The target is a transcriptional regulator of the CarD family: MFKVGDKVVYPMQGIGIVQRIEEKLFCGTKRKYCIIQMLKNSLEIMIPIDRIAKSRLRMINDINTLEDILNHIQDTSDPEELNLPSKERYEINLNKIKSGLLEDSLDVFYNLTLINKMKALNSTEKQILNTAQNFLIDEIRVIKDISENEATKILKSSIS

The starting design is a 75-residue minibinder: QNSSRSGQGGYRLLVIPKDDPKVKDAAKGLGPGPFVLLILDKNDRVLKMYPVDSIKAADKIAKKVVKELMKEENQ

The two are predicted to dock like this:
Amino acid sequence: MFKVGDKVVYPMQGIGIVQRIEEKLFCGTKRKYCIIQMLKNSLEIMIPIDRIAKSRLRMINDINTLEDILNHIQDTSDPEELNLPSKERYEINLNKIKSGLLEDSLDVFYNLTLINKMKALNSTEKQILNTAQNFLIDEIRVIKDISENEATKILKSSIS
Amino acid sequence: QNSSRSGQGGYRLLVIPKDDPKVKDAAKGLGPGPFVLLILDKNDRVLKMYPVDSIKAADKIAKKVVKELMKEENQ
Repeated sequence: MFKVGDKVVYPMQGIGIVQRIEEKLFCGTKRKYCIIQMLKNSLEIMIPIDRIAKSRLRMINDINTLEDILNHIQDTSDPEELNLPSKERYEINLNKIKSGLLEDSLDVFYNLTLINKMKALNSTEKQILNTAQNFLIDEIRVIKDISENEATKILKSSIS
Repeated sequence: QNSSRSGQGGYRLLVIPKDDPKVKDAAKGLGPGPFVLLILDKNDRVLKMYPVDSIKAADKIAKKVVKELMKEENQ
């Protein structure tokens, strides 16, 4: 159960902070909502507590887990994915991003960066690469409490 | 509920799943998308409601609409 003040990742949507738990009455039925303030804008997300498991909402990673993921990406990445046709590669990468897991987003970023060094990515792949990069930078920035520029440097150094 | 204003321009900006009972009936006539953006006044009255595909899309719409609402207040 998430608590007020928890920093959470909403897969595909970004990072927020649990602001409060609200009880609302609808048609005579009380329903509890988790209210999450998004970090990069003024929006709040209202998620029913009974639907949280389906949302894949998770805590941000701790710093030791982050460092482990960054240090081992070159060992854990499957090089055969570099040889897939672009349509198959896109669907695999999209599914990884949808998981909301940091290691999956890093795997997408790493593999597409390697491909882009060999040939230009198409526009769809550039979009998913940019999406993965932004999710990674945001989580690194929040975990380490550093600037976006510093998080970008850390991310890029982890795959070089 | 103890709240300081966390929205933009004195408006509360709320994103909720489209199938939630709070918005389900009103959202039936709205376009496709998994979420609804609600723009609320200081009394939590719904001023505007939009279908949205993502938090990013909701942010773009909210910025435009709040800017227009603030212009109307200054007339």

The site centres on a target strand whose Glu44 and Met46 form backbone hydrogen bonds with Leu13 and Val15 in the binder's first strand. The binder's helix lies against target Gln13, Asn41 and Ile45, while the loop after its first strand reaches target Phe26, Arg31, Tyr33 and Arg51. Nothing here is measured: every structure and outcome is a computational prediction.

## Step 1: Q8M and I55V

Computed against the starting design, Q8M with I55V is positive for binding. In the binder's opening loop, Gln8 only grazes target Ser42, whereas Met8 rests against it. In the helix, Val55 keeps isoleucine's contacts with target Gln13 and Ile45 and adds Leu43. Either edit could improve the fit, so neither gets sole credit. Both carry forward into the running best.

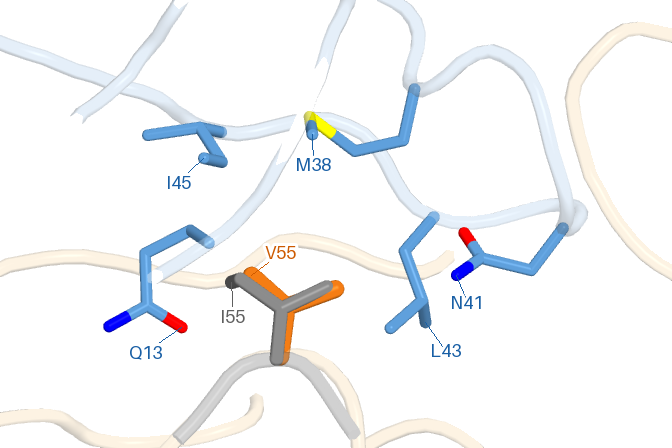
I55V beside target Gln13, Leu43 and Ile45, with the old side chain gray, the new one orange and target residues blue. Only one of the repeated predictions is pictured each time, with dashes for its possible hydrogen bonds; only those that persist from model to model count as bonds in the text.

## Step 2: K22L

Given K22L, the binder is predicted to bind the target better. Its loop residue Lys22 lies against target Met46, while Leu22 settles against Lys24 and Tyr33. Leucine probably suits the aromatic ring and the hydrocarbon stem of the target's lysine, and it removes a positive charge from an already positive neighbourhood. The edit joins the running best.

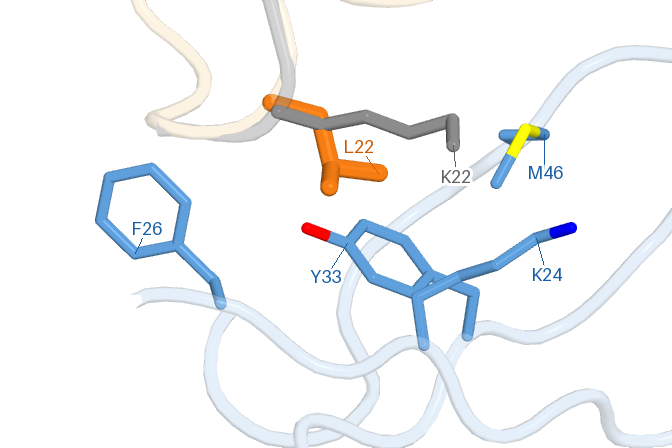
K22L with target Lys24, Phe26, Tyr33 and Met46.

## Step 3: D19E

The D19E variant's predicted affinity for the target is maintained. Binder Asp19, in the same loop, forms a salt bridge with target Arg51, which the longer glutamate hardly contacts. Binder Gly7 also loses its backbone hydrogen bond to target Ser42. Neither interaction seems decisive, but with nothing gained, Asp19 stays.

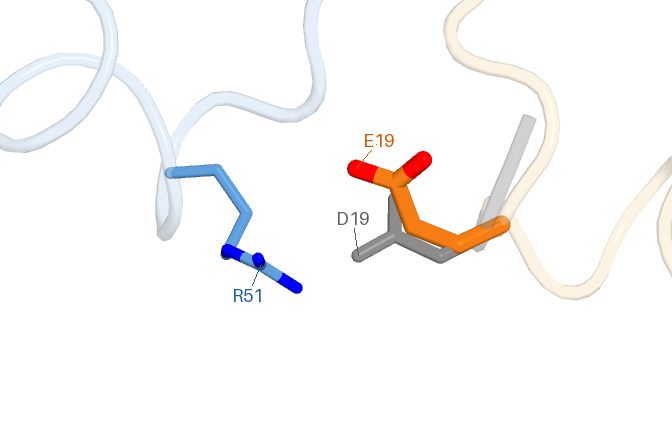
D19E beside target Arg51.

## Step 4: V55S

The V55S variant is expected to bind the target worse. Binder Ser55 adds hydrogen bonds to target Gln13 but gives up valine's contacts with Leu43 and Ile45. Polar groups can already bond with water, so the new bonds probably do not repay the lost hydrophobic packing. Val55 stays.

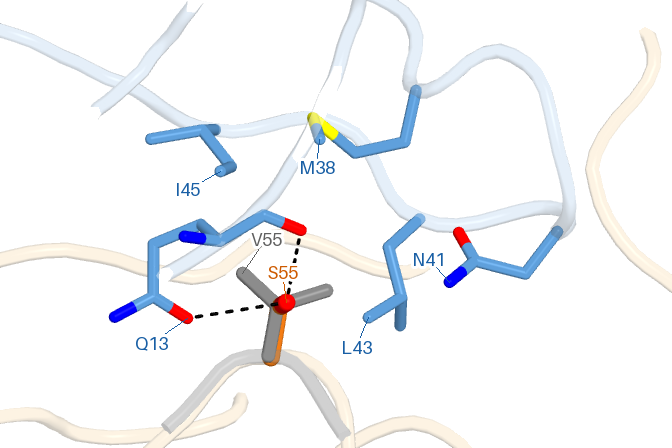
V55S with target Gln13, Leu43 and Ile45.

## Step 5: A58M

Here the edit is A58M, and predicted binding is greatly diminished. Ala58, in the binder's helix, just brushes target Leu43. The methionine variant cannot be placed reliably on the target, so there are no new contacts to interpret. There may simply be too little room for a long side chain. Ala58 is kept.

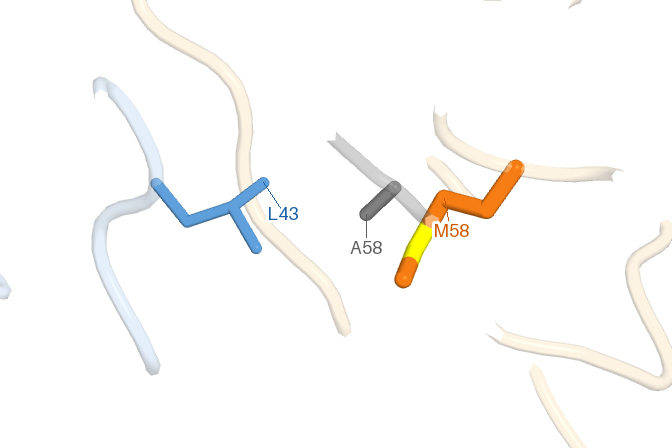
A58M near target Leu43.

## Step 6: L13N

With L13N applied, modelled binding is sharply reduced. Binder Asn13 keeps the backbone pairing with target Glu44 but loses leucine's packing against Ser42 and Leu43. Elsewhere, binder Gly7 loses its bond to target Ser42, and binder Asp59 picks up target Leu43. The paired strands appear to need support from a nonpolar side chain, and Leu13 remains.

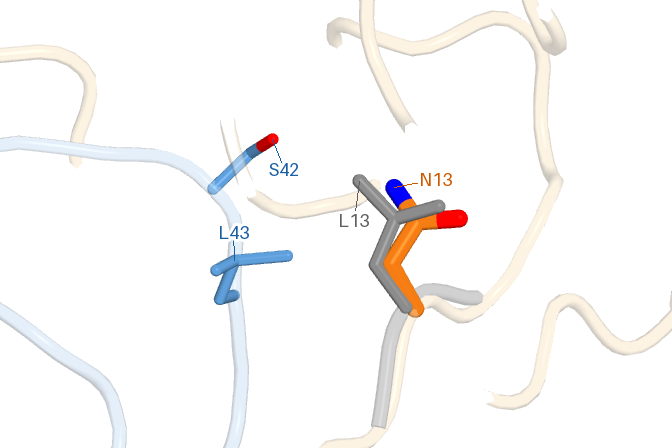
L13N with target Ser42 and Leu43.

## Step 7: R5H

Computed against the running best, R5H is flat for binding. Arg5, in the binder's opening loop, donates a hydrogen bond to the backbone of target Leu39, while histidine finds no lasting partner. A bond made by a flexible side chain near the chain's end may be worth little. The running best is unchanged.

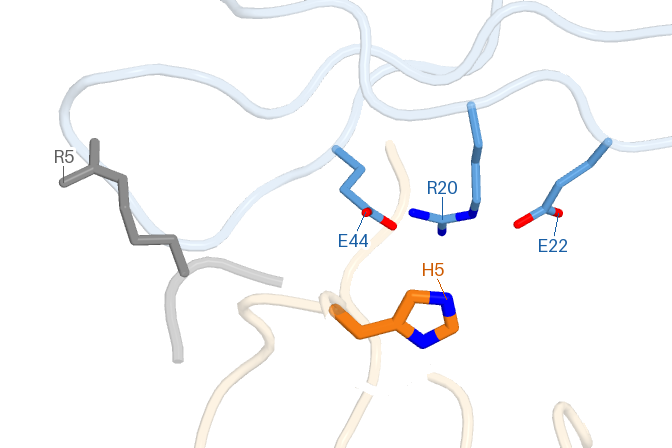
R5H near target Arg20, Glu22 and Glu44, with the old binder laid onto the new pose.

## Step 8: V15I and L22E

If the binder is given V15I and L22E, it is predicted to bind far worse. Its Ile15 preserves the strand pairing and adds contacts with target Leu43 and Ile45. Its Glu22 leaves target Lys24 and Tyr33 for Phe26 and Thr29. Binder Pro21 and Val55 also lose touch with target Phe26 and Leu43, respectively. Swapping a well-seated leucine for a charge is a plausible cause, though crowding by isoleucine could contribute. Neither edit is kept.

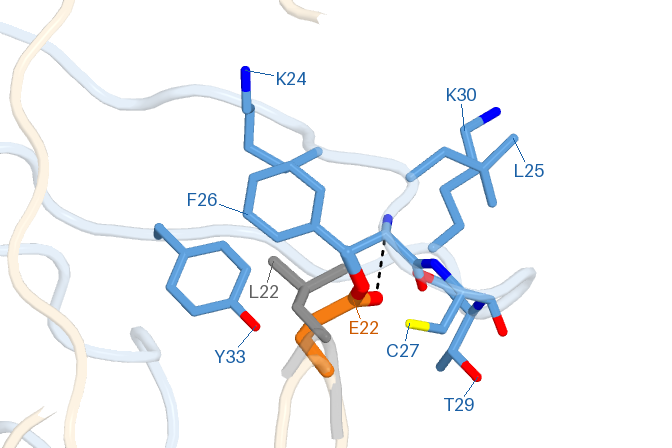
L22E with target Lys24, Phe26, Thr29 and Tyr33.

## Step 9: G7N and M8W

For the variant with G7N and M8W, computed affinity drops steeply. Binder Asn7 lacks glycine's backbone hydrogen bond to target Ser42, although Trp8 both touches that serine and bonds to it. Binder Val55 loses target Leu43. The loop may need glycine's backbone freedom or struggle with tryptophan's bulk, but the paired edits cannot separate these ideas. Both are dropped.

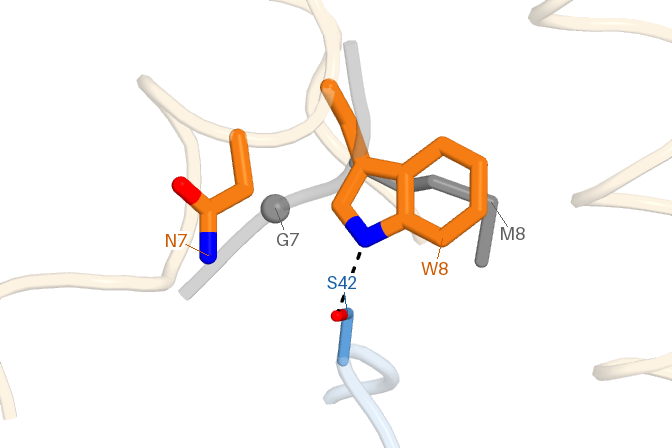
G7N and M8W beside target Ser42.

## Step 10: D59Y

The D59Y variant is predicted to bind the target much worse. On the binder's helix, Tyr59 retains aspartate's contact with target Asn41 and reaches Leu43 as well, while binder Met8 comes away from target Ser42. The large ring may disturb the neighbouring fit, though the contacts hardly explain so large a penalty. Asp59 stays.

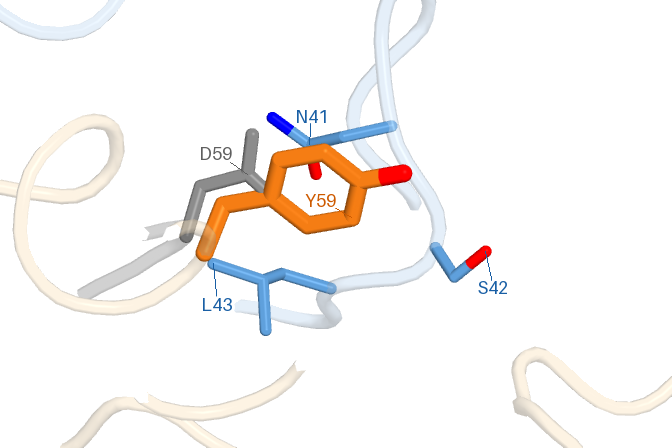
D59Y with target Asn41, Ser42 and Leu43.

## Step 11: V55G

Here V55G is examined, and it greatly diminishes modelled binding. Binder Gly55 bonds through its backbone to target Met12 and Gln13, but has no side chain to set against Gln13, Leu43 or Ile45. New contacts from binder Val15 to target Ile45 and binder Pro17 to target Arg51 do not compensate. As with serine, lost packing is a likely cause, and glycine may also loosen the helix. Val55 is retained.

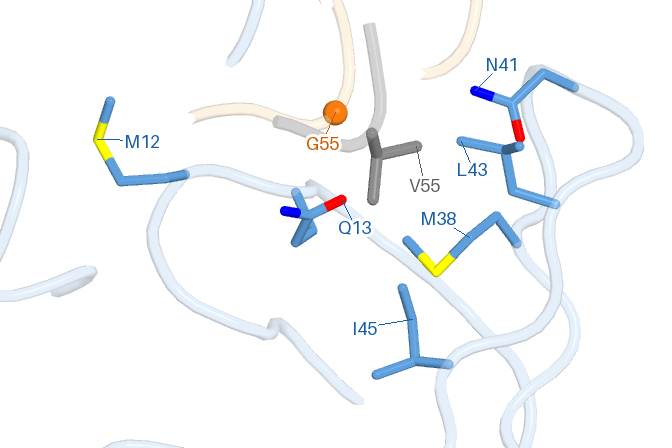
V55G with target Met12, Gln13, Leu43 and Ile45.

## Step 12: V65A

With V65A applied, binding is expected to be maintained. Neither valine nor alanine at this position in the binder's helix makes consistent contact with the target, which fits the neutral result. Binder Leu14 loses its contact with target Met46 at no evident cost. The running best keeps Val65.

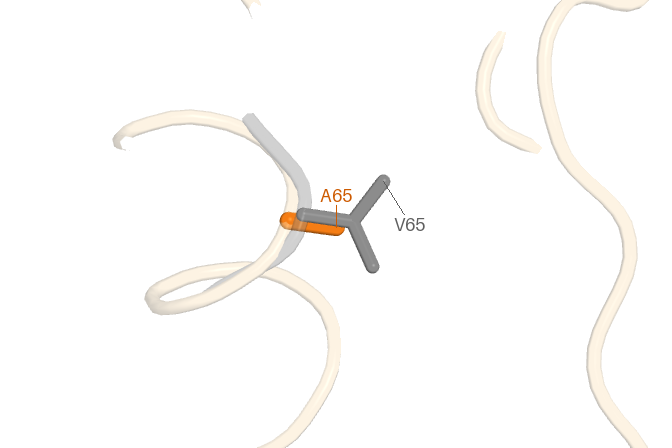
V65A, with no target residue close enough to be drawn.

## Step 13: R5F and L22Q

Computed against the running best, R5F with L22Q is strongly negative for binding. Binder Phe5 loses arginine's bond to target Leu39, and binder Gln22 keeps target Tyr33 but loses Lys24. The bond from binder Gly7 to target Ser42 also goes. Since histidine is tolerated at position 5, suspicion falls on the polar replacement for Leu22, though phenylalanine is not tested alone. Neither edit carries forward.

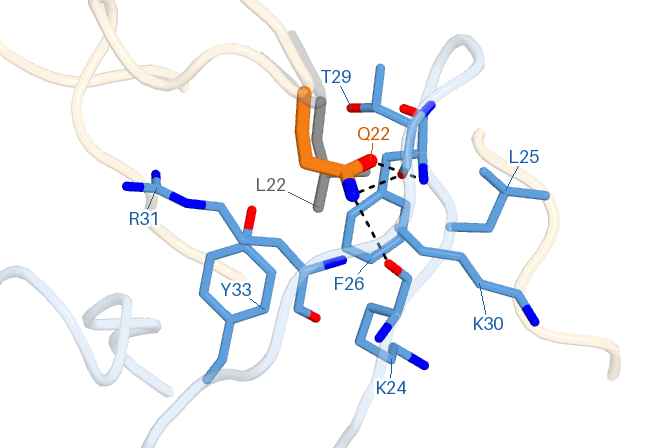
L22Q with target Lys24, Phe26 and Tyr33.

## Step 14: R12F and L13D

Given R12F and L13D, the binder is expected to bind far worse. Its Arg12 normally forms salt bridges with target Glu22 and Glu44, while its Leu13 lies against Ser42 and Leu43. The variant docks differently, with Phe12 against target Arg31 and Arg51, and Asp13 against target Phe26 and Tyr33. Losing the charge pairing and the nonpolar anchor together probably unseats the strand. Both edits are discarded.

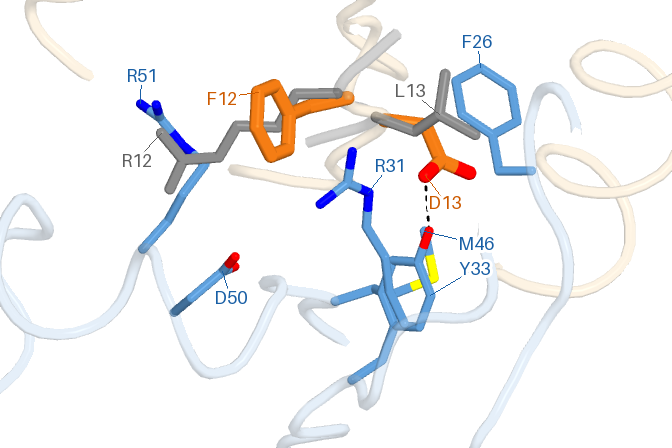
R12F and L13D near target Phe26, Arg31, Tyr33 and Arg51, with the old binder laid onto the new pose.

## Step 15: S54F

The S54F variant's predicted affinity for the target decreases. Position 54 sits in the loop just before the binder's helix, and both serine and phenylalanine only skim target Gln13. Binder Gly7 loses its bond to target Ser42, but that also happens in the neutral D19E step, so the contacts leave this result unexplained. Ser54 stays.

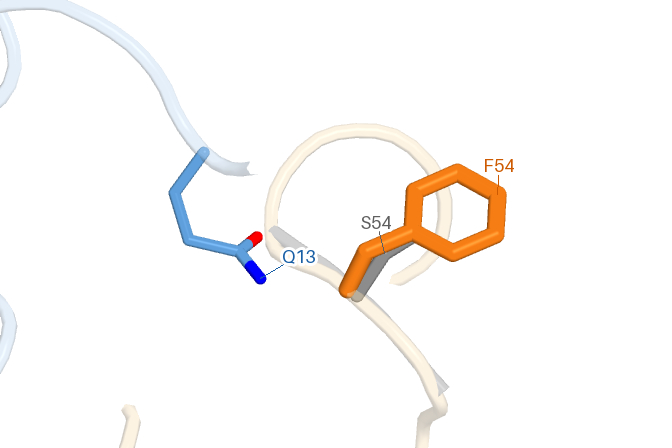
S54F beside target Gln13.

## Step 16: L13G

The L13G variant binds the target worse in the prediction. Binder Gly13 still pairs with the backbone of target Glu44, but the packing against Ser42 and Leu43 disappears. Binder Gly7 and Val55 also lose their respective links to those residues. The penalty is smaller than with asparagine, perhaps because a gap costs less than a polar group in a nonpolar spot. Leu13 is kept.

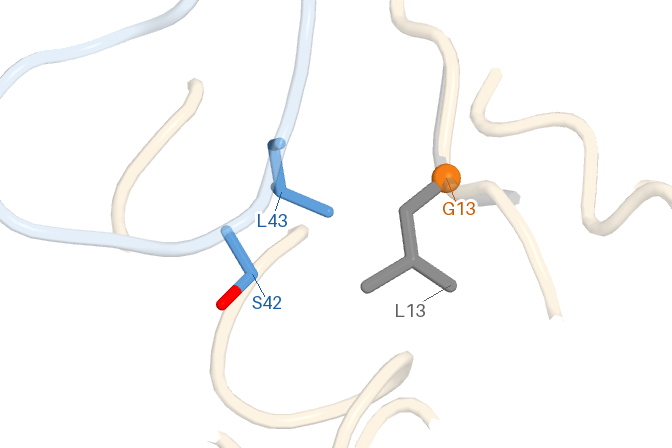
L13G with target Ser42 and Leu43.

## Step 17: P17F

Here the edit is P17F, and predicted binding is enhanced. At the end of the binder's first strand, Pro17 makes only glancing contact with target Met46 and Arg51, whereas Phe17 lies against Arg51. An aromatic ring is a good partner for arginine's flat, positive head, which may outweigh the contacts lost between binder Leu14 and target Met46 and between binder Val55 and target Leu43. The edit is carried forward.

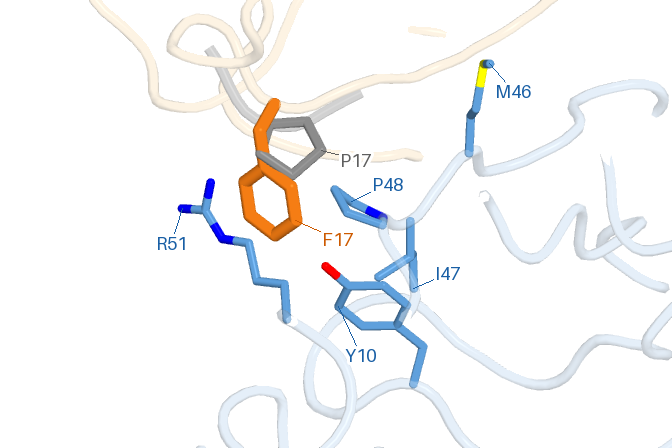
P17F with target Tyr10, Met46, Pro48 and Arg51.

## What this target wants

The best design overall carries Q8M, P17F, K22L and I55V: QNSSRSGMGGYRLLVIFKDDPLVKDAAKGLGPGPFVLLILDKNDRVLKMYPVDSVKAADKIAKKVVKELMKEENQ

Its interface is modelled with confidence, and it is predicted to bind far better than the starting design.

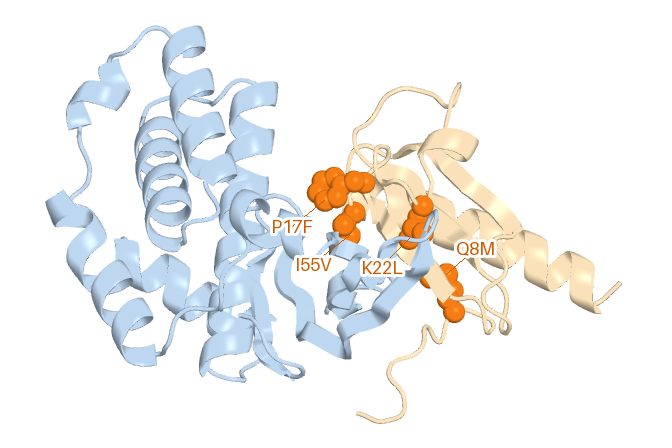
The whole final complex, with the target pale blue, the binder pale orange and side chains that differ from the start as orange spheres.

The predictions favor a binder strand that pairs with target Glu44 and Met46 through positions 13 and 15. Leucine at 13 supports that pairing by covering target Ser42 and Leu43. Next door, binder Arg12 complements target Glu22 and Glu44, although its contribution is never isolated.

Around this strand, the favored side chains are mostly nonpolar: an aromatic ring at 17 against target Arg51, leucine at 22 against target Lys24 and Tyr33, and valine at 55 against target Gln13 and Ile45. Methionine at 8 rests on target Ser42, but its benefit is seen only together with I55V. Binder Asp20 and Pro21, never edited, complete the interface around target Phe26, Arg31 and Tyr33. Positions 5, 19 and 65 tolerate the single edits tried.

The predictions argue against glycine or polar side chains at binder positions 13 and 55, and against added bulk at 54, 58 and 59. Less certainly, since the edits come in pairs, they also disfavor polar residues at 22 and larger ones at 7 and 8. On this surface, extra hydrogen bonds appear to be a poor trade for nonpolar side chains that fit.